A tryptophan, accompanied by phenylalanines and a tyrosine, marks the binding site on the target, a DUF4937 domain-containing protein from Brevibacillus. The site spans helices, strands and loops, and the starting design is a helical minibinder of 74 residues. Every structure and binding outcome here is predicted, and none is measured.

Target sequence: MLIKWITCKVTENQKQSFSHAQAKWRSVEDIKGFLGQVGGWNQHQPLEACILTVWESREHYQSFMEKDHDPIFHQTGQSQTYEAISVQLFSKLTDSDDRQLLDGLESAQVLRVVCGSENNVLAKAGAETGGIVGQSLKDSQQYIAATLWNNDQLAPTGDAQAYTVALEQTWRVVKKGDHK

Starting binder: GRRRRIFEQLKNYVENIDEELFKFFRKRAERRLKRSGKRRLKRRIKKASSIEEFIEELESFSAEELEILQIKIF

A model of the two together, with the target as the first chain:
């Protein structure tokens, strides 16, 4: 399982156009190996868009990037809607339980993400149950923990390095269970 | 400016992937440059054997040339 974590910085004038472009990604719902995509605005940095995408495998992600990505990206007009982008890729740790994340992709209202060293991420992931934990493809000492919540279930955090993302419903894309 | 921002986006992307995905990204970048008529630039990035060499090659690209590659990271 591959996790793609995107953060984008926008200006105030770009915020609506970013949201409009991001809402045009619905066609990925049919792509083989796509599991879900959620995103929204960082509650601590209101002009920072955050997007989490989950793929069944690295190979499915590479096939998407080769075959499907560029026409969709062009059609959205996304390239003109942000000033800066950061992209990080993680592989799921084999023993992490991803069930709550996968269930939450359909309906959750908040995404919590922590990135950092093993000690910081695993200790905090142990305090929050049901999240996915991944290891960076580039830096084996960097980790991500991602959890999905309803608004009334999430306690505030004092961790300045945590992302608390208010999810935009129009950015949500879920895998169709229609392959049957 | 705009050139510097696009360069930093591409640099950050390739610095956050492993060698396998970097080779895959470079191959996609070569194909895009070839289809855009930028065969000299395609040859230069093809010769870059490491992420560091690839980034060094991008430092001389114009904003328009970097935009050709920017689509590949989102």

Each variant is made from the running best and compared with it, beginning with the starting binder. Mutations always refer to binder residues.

What happens with N16A in helix 1 and I71P in helix 5? The predicted effect is negative. Binder N16 only grazes the target, while I71 rests against target D70 and F73. The variant has no reliable bound model. Proline may disturb helix 5, but its effect cannot be separated from that of N16A.

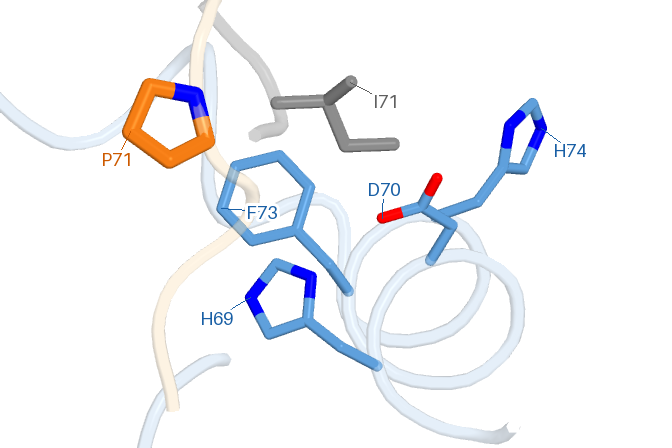
I71P laid onto the earlier pose near target D70 and F73, with the old side chain gray, the new one orange and target residues blue. Here and below, any dashes link polar atoms that lie close in one sampled model; a bond that most other predictions lack is treated as absent in the text.

How does I17D, in the loop after helix 1, fare with F24R in helix 2? The pair is expected to hurt. Binder I17 lies against target L89, and binder F24 covers target Q62, M65 and E66. Both mutations put charge where hydrophobic packing was, a plausible cost, although the new contacts cannot be placed with confidence.

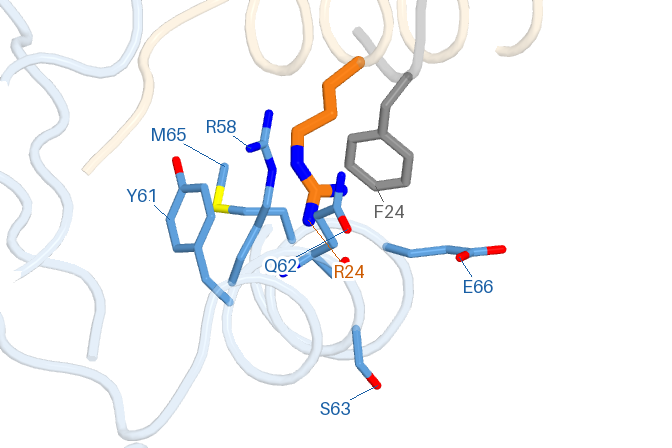
F24R laid onto the earlier pose, near target Q62, M65 and E66.

What about E15F in helix 1 with F74H at the binder's tail? Together they have a negative predicted effect. Binder E15 merely brushes target K138. Binder F74 nestles among target F18, W25, F73, Q78, Y82 and I85, and its backbone hydrogen-bonds to target K4. The more polar histidine may suit this aromatic pocket poorly, but no dependable pose is available to confirm it.

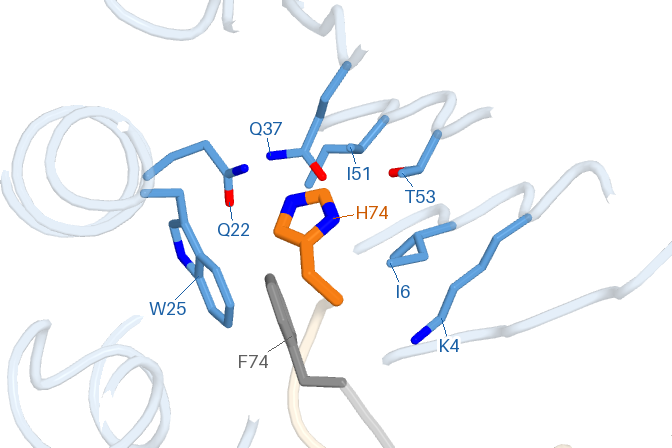
F74H laid onto the earlier pose, near target K4, W25 and I51.

How do D18Y and E20S, where the loop enters helix 2, affect binding? They are expected to hurt it. Both original carboxylates form salt bridges with target R58, and binder D18 also contacts target L137. The variant's placement is uncertain, but neutral side chains cannot keep those bridges, which may explain the result.

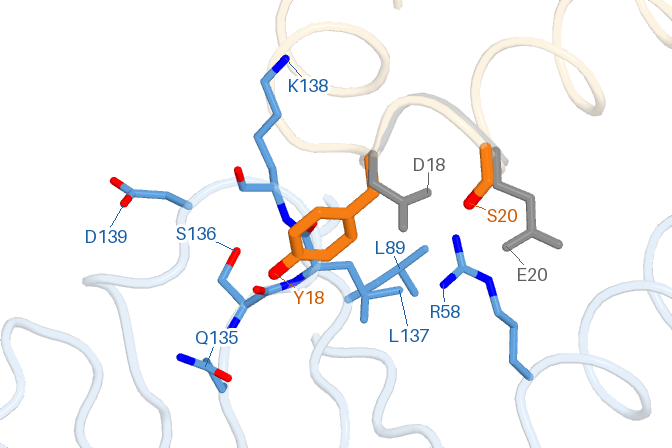
D18Y and E20S laid onto the earlier pose, near target R58 and L137.

What follows from combining I71P and F74L near the binder's end? The prediction is negative, and no convincing bound arrangement emerges. Proline could distort the helix beside target D70 and F73, while leucine offers the pocket less surface than phenylalanine. Either or both could be responsible.

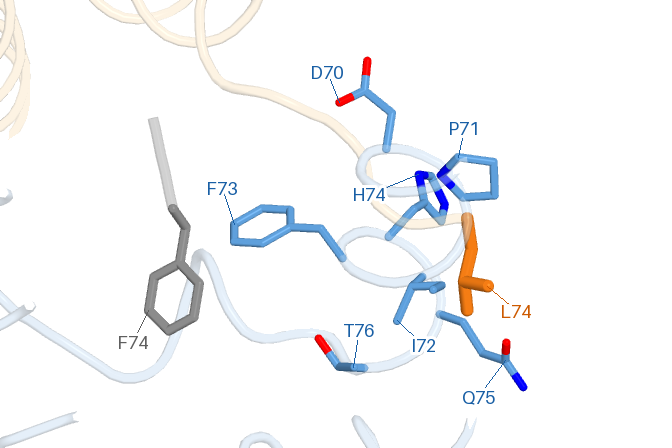
F74L laid onto the earlier pose, near target D70, F73 and H74.

Does Q9M in helix 1, paired with F24L, help or hurt? It is expected to hurt, so the starting binder remains the running best. Binder Q9 hydrogen-bonds to the backbone of target E83 and touches target A84 and I85. Methionine gives up that polar side chain, and leucine removes the ring beside target M65. Without a trustworthy pose, neither can be singled out.

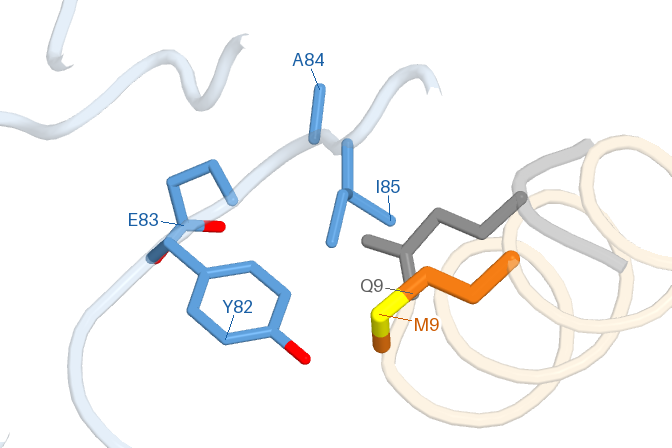
Q9M with target Y82, E83, A84 and I85.

What do Q70H and K72L do in helix 5? Their predicted effect is positive, and both are carried forward. Binder Q70 scarcely reaches target S79 and Y82, whereas H70 rests on Y82 and hydrogen-bonds to it. K72L surrenders a salt bridge to target D70, but binder R32 forms one instead. Binder N12 loses its hydrogen bond to target S86. The histidine contact is a plausible source of the gain, though it is not tested alone.

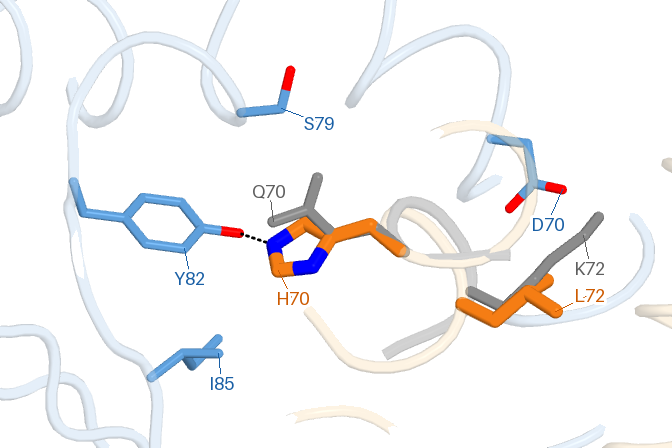
Q70H and K72L with target D70, S79, Y82 and I85.

How does this running best respond to E67Q in helix 5 with F74L? The predicted effect is strongly negative. Binder E67 only skims target S79, while F74 sits against target W25, F73, Q78, Y82 and I85. The variant cannot be placed reliably. Losing the phenyl ring is the likelier cause, since every variant replacing it fares worse, but each carries another mutation too.

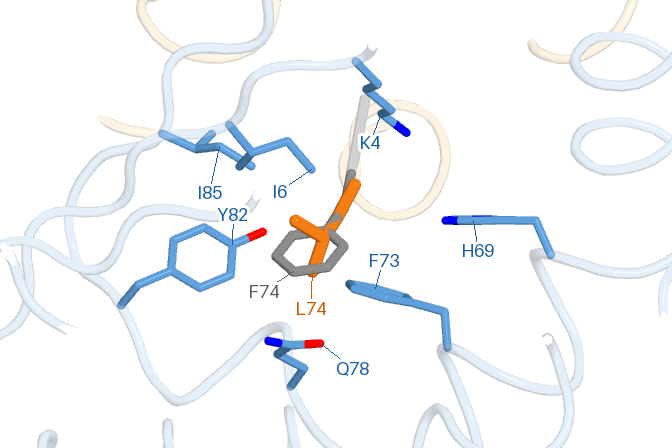
F74L with target K4, F73, Q78, Y82 and I85.

What does Q9M do by itself? It is expected to help greatly, and it joins the running best. Glutamine's hydrogen bond to the target E83 backbone disappears, but packing extends from target I85 to include Y82, E83 and A84. Binder R2 also gains a hydrogen bond to the target S79 backbone. A flexible nonpolar side chain appears to suit this stretch. The earlier setback with Q9M may therefore reflect F24L or the different surrounding sequence.

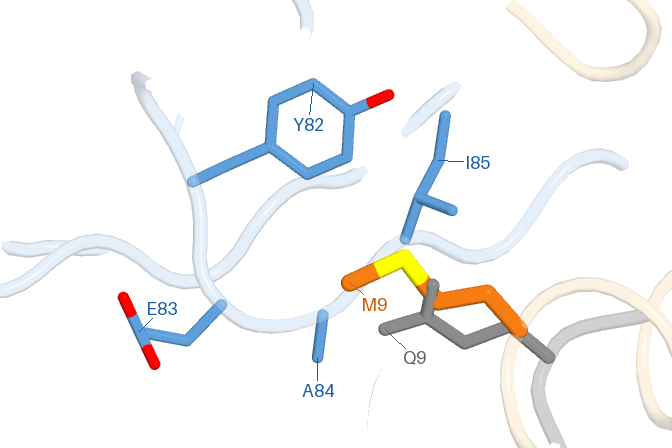
Q9M beside target residues Y82 through I85.

What comes of I6V in helix 1 with L21T in helix 2? A large positive effect is predicted, and both mutations are kept. Binder position 6 has no lasting target contact before or after. Binder L21 leans on target R58 and Q62, whereas T21 hydrogen-bonds to R58. Meanwhile, the backbone of binder I17 loses a hydrogen bond to target K138. A small hydroxyl-bearing residue may suit the arginine better, although an indirect contribution from I6V remains possible.

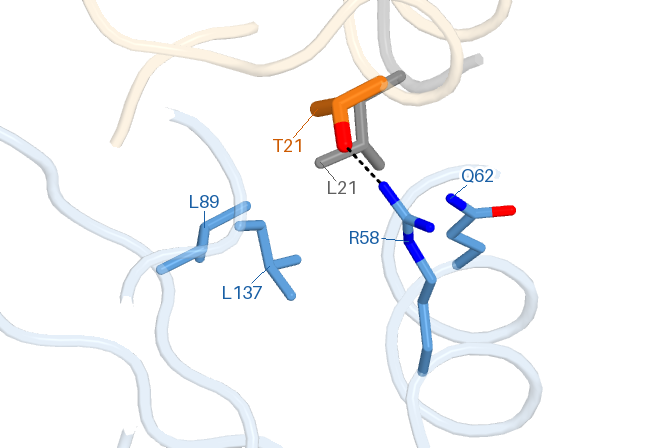
L21T with target R58, Q62, L89 and L137.

How does F24L fare alongside A63L in helix 5? Predicted binding is about the same, and neither is kept. Binder L24 retains contact with target Q62 but loses M65 and E66, and binder position 63 makes no steady contact either way. Elsewhere, binder R2 hydrogen-bonds to target Q80 and binder F74 reaches target I51, perhaps offsetting the lost packing.

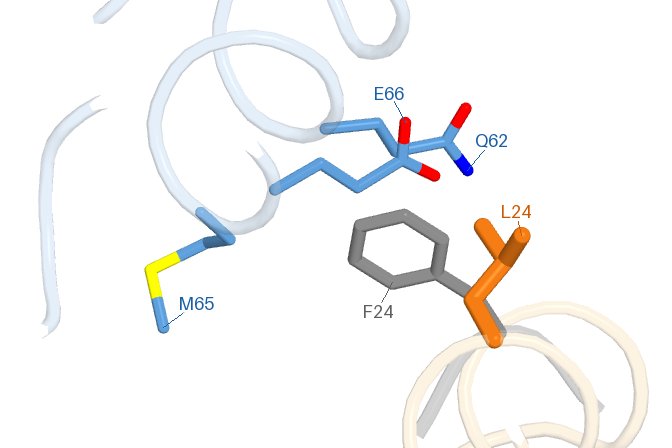
F24L with target Q62, M65 and E66.

What is the effect of R2K in helix 1 with I73E in helix 5? This pair is expected to hurt. Binder R2's hydrogen bond to the target S79 backbone is lost, and lysine only brushes target Q80. Binder E73 still touches target I85, as isoleucine does, but brings charge to a nonpolar neighbour. Either change could account for the decline.

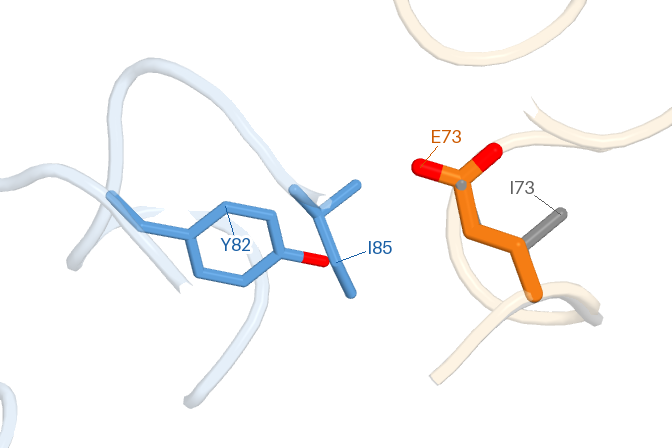
I73E with target Y82 and I85.

What if N12H in helix 1 accompanies I17D? The prediction is strongly negative. Binder N12 hydrogen-bonds to the target I85 backbone, while histidine makes only glancing contact there. Binder D17 gains a salt bridge to target K138, which also hydrogen-bonds to the binder Y13 backbone. However, binder D18 loses its bridge to target R58 and its contact with L137, and binder E20 no longer packs against R58. The new interactions seem not to repay these losses.

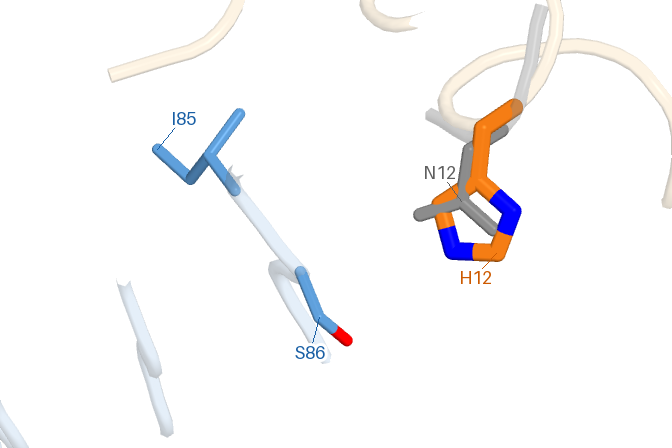
N12H with target I85 and S86.

What does R32H do in helix 2? Its predicted effect is essentially neutral, so arginine stays. The salt bridge to target D70 becomes a hydrogen bond with close packing, which apparently serves about as well.

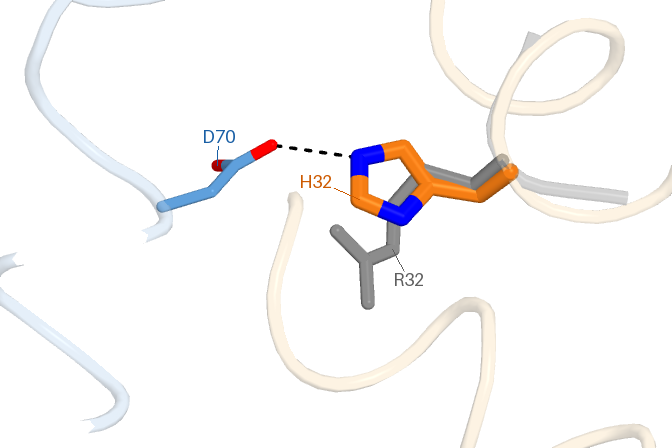
R32H with target D70.

How does R5A in helix 1 affect the design? Expected binding hardly changes, and the running best stands. Binder R5 lies along target E83 and forms a salt bridge with it, while alanine hardly reaches it. The contacts alone do not explain this tolerance, though water may compete for such a bridge.

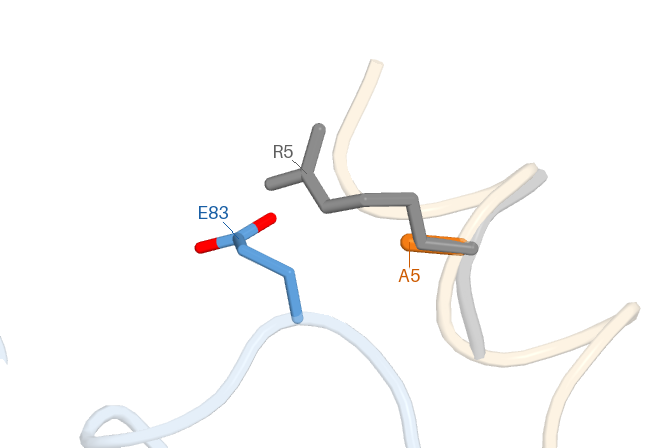
R5A with target E83.

The best design overall carries I6V, Q9M, L21T, Q70H and K72L. It has a confidently modelled interface and is predicted to be a far better binder than the start.

Final binder: GRRRRVFEMLKNYVENIDEETFKFFRKRAERRLKRSGKRRLKRRIKKASSIEEFIEELESFSAEELEILHILIF

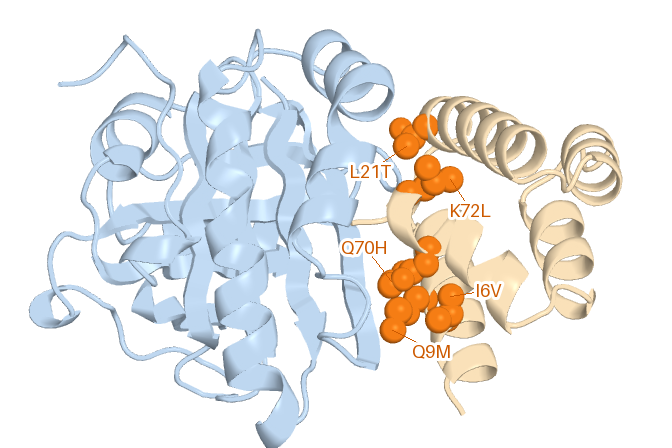
The final complex, with the target pale blue, the binder pale orange and side chains that differ from the start as orange spheres.

The predictions favor a binder with phenylalanine at position 74, in the pocket around target W25, and methionine at 9, along target Y82 to I85. Around target R58 they favor carboxylates at binder 18 and 20 and a small hydrogen-bonding side chain at 21. They also favor histidine at 70 against target Y82, asparagine at 12 and arginine at 2 for bonds to the target backbone, and isoleucines at 71 and 73 for packing. Of these preferences, only the methionine is isolated by a single mutation.

Binder positions 5 and 32 tolerate losing their salt bridges, and 24 accepts leucine in at least one setting. Judging from paired mutations, the changes to avoid are proline at 71, charge at 17, 24 or 73, replacement of the phenyl ring at 74, and loss of the acidic partners of target R58.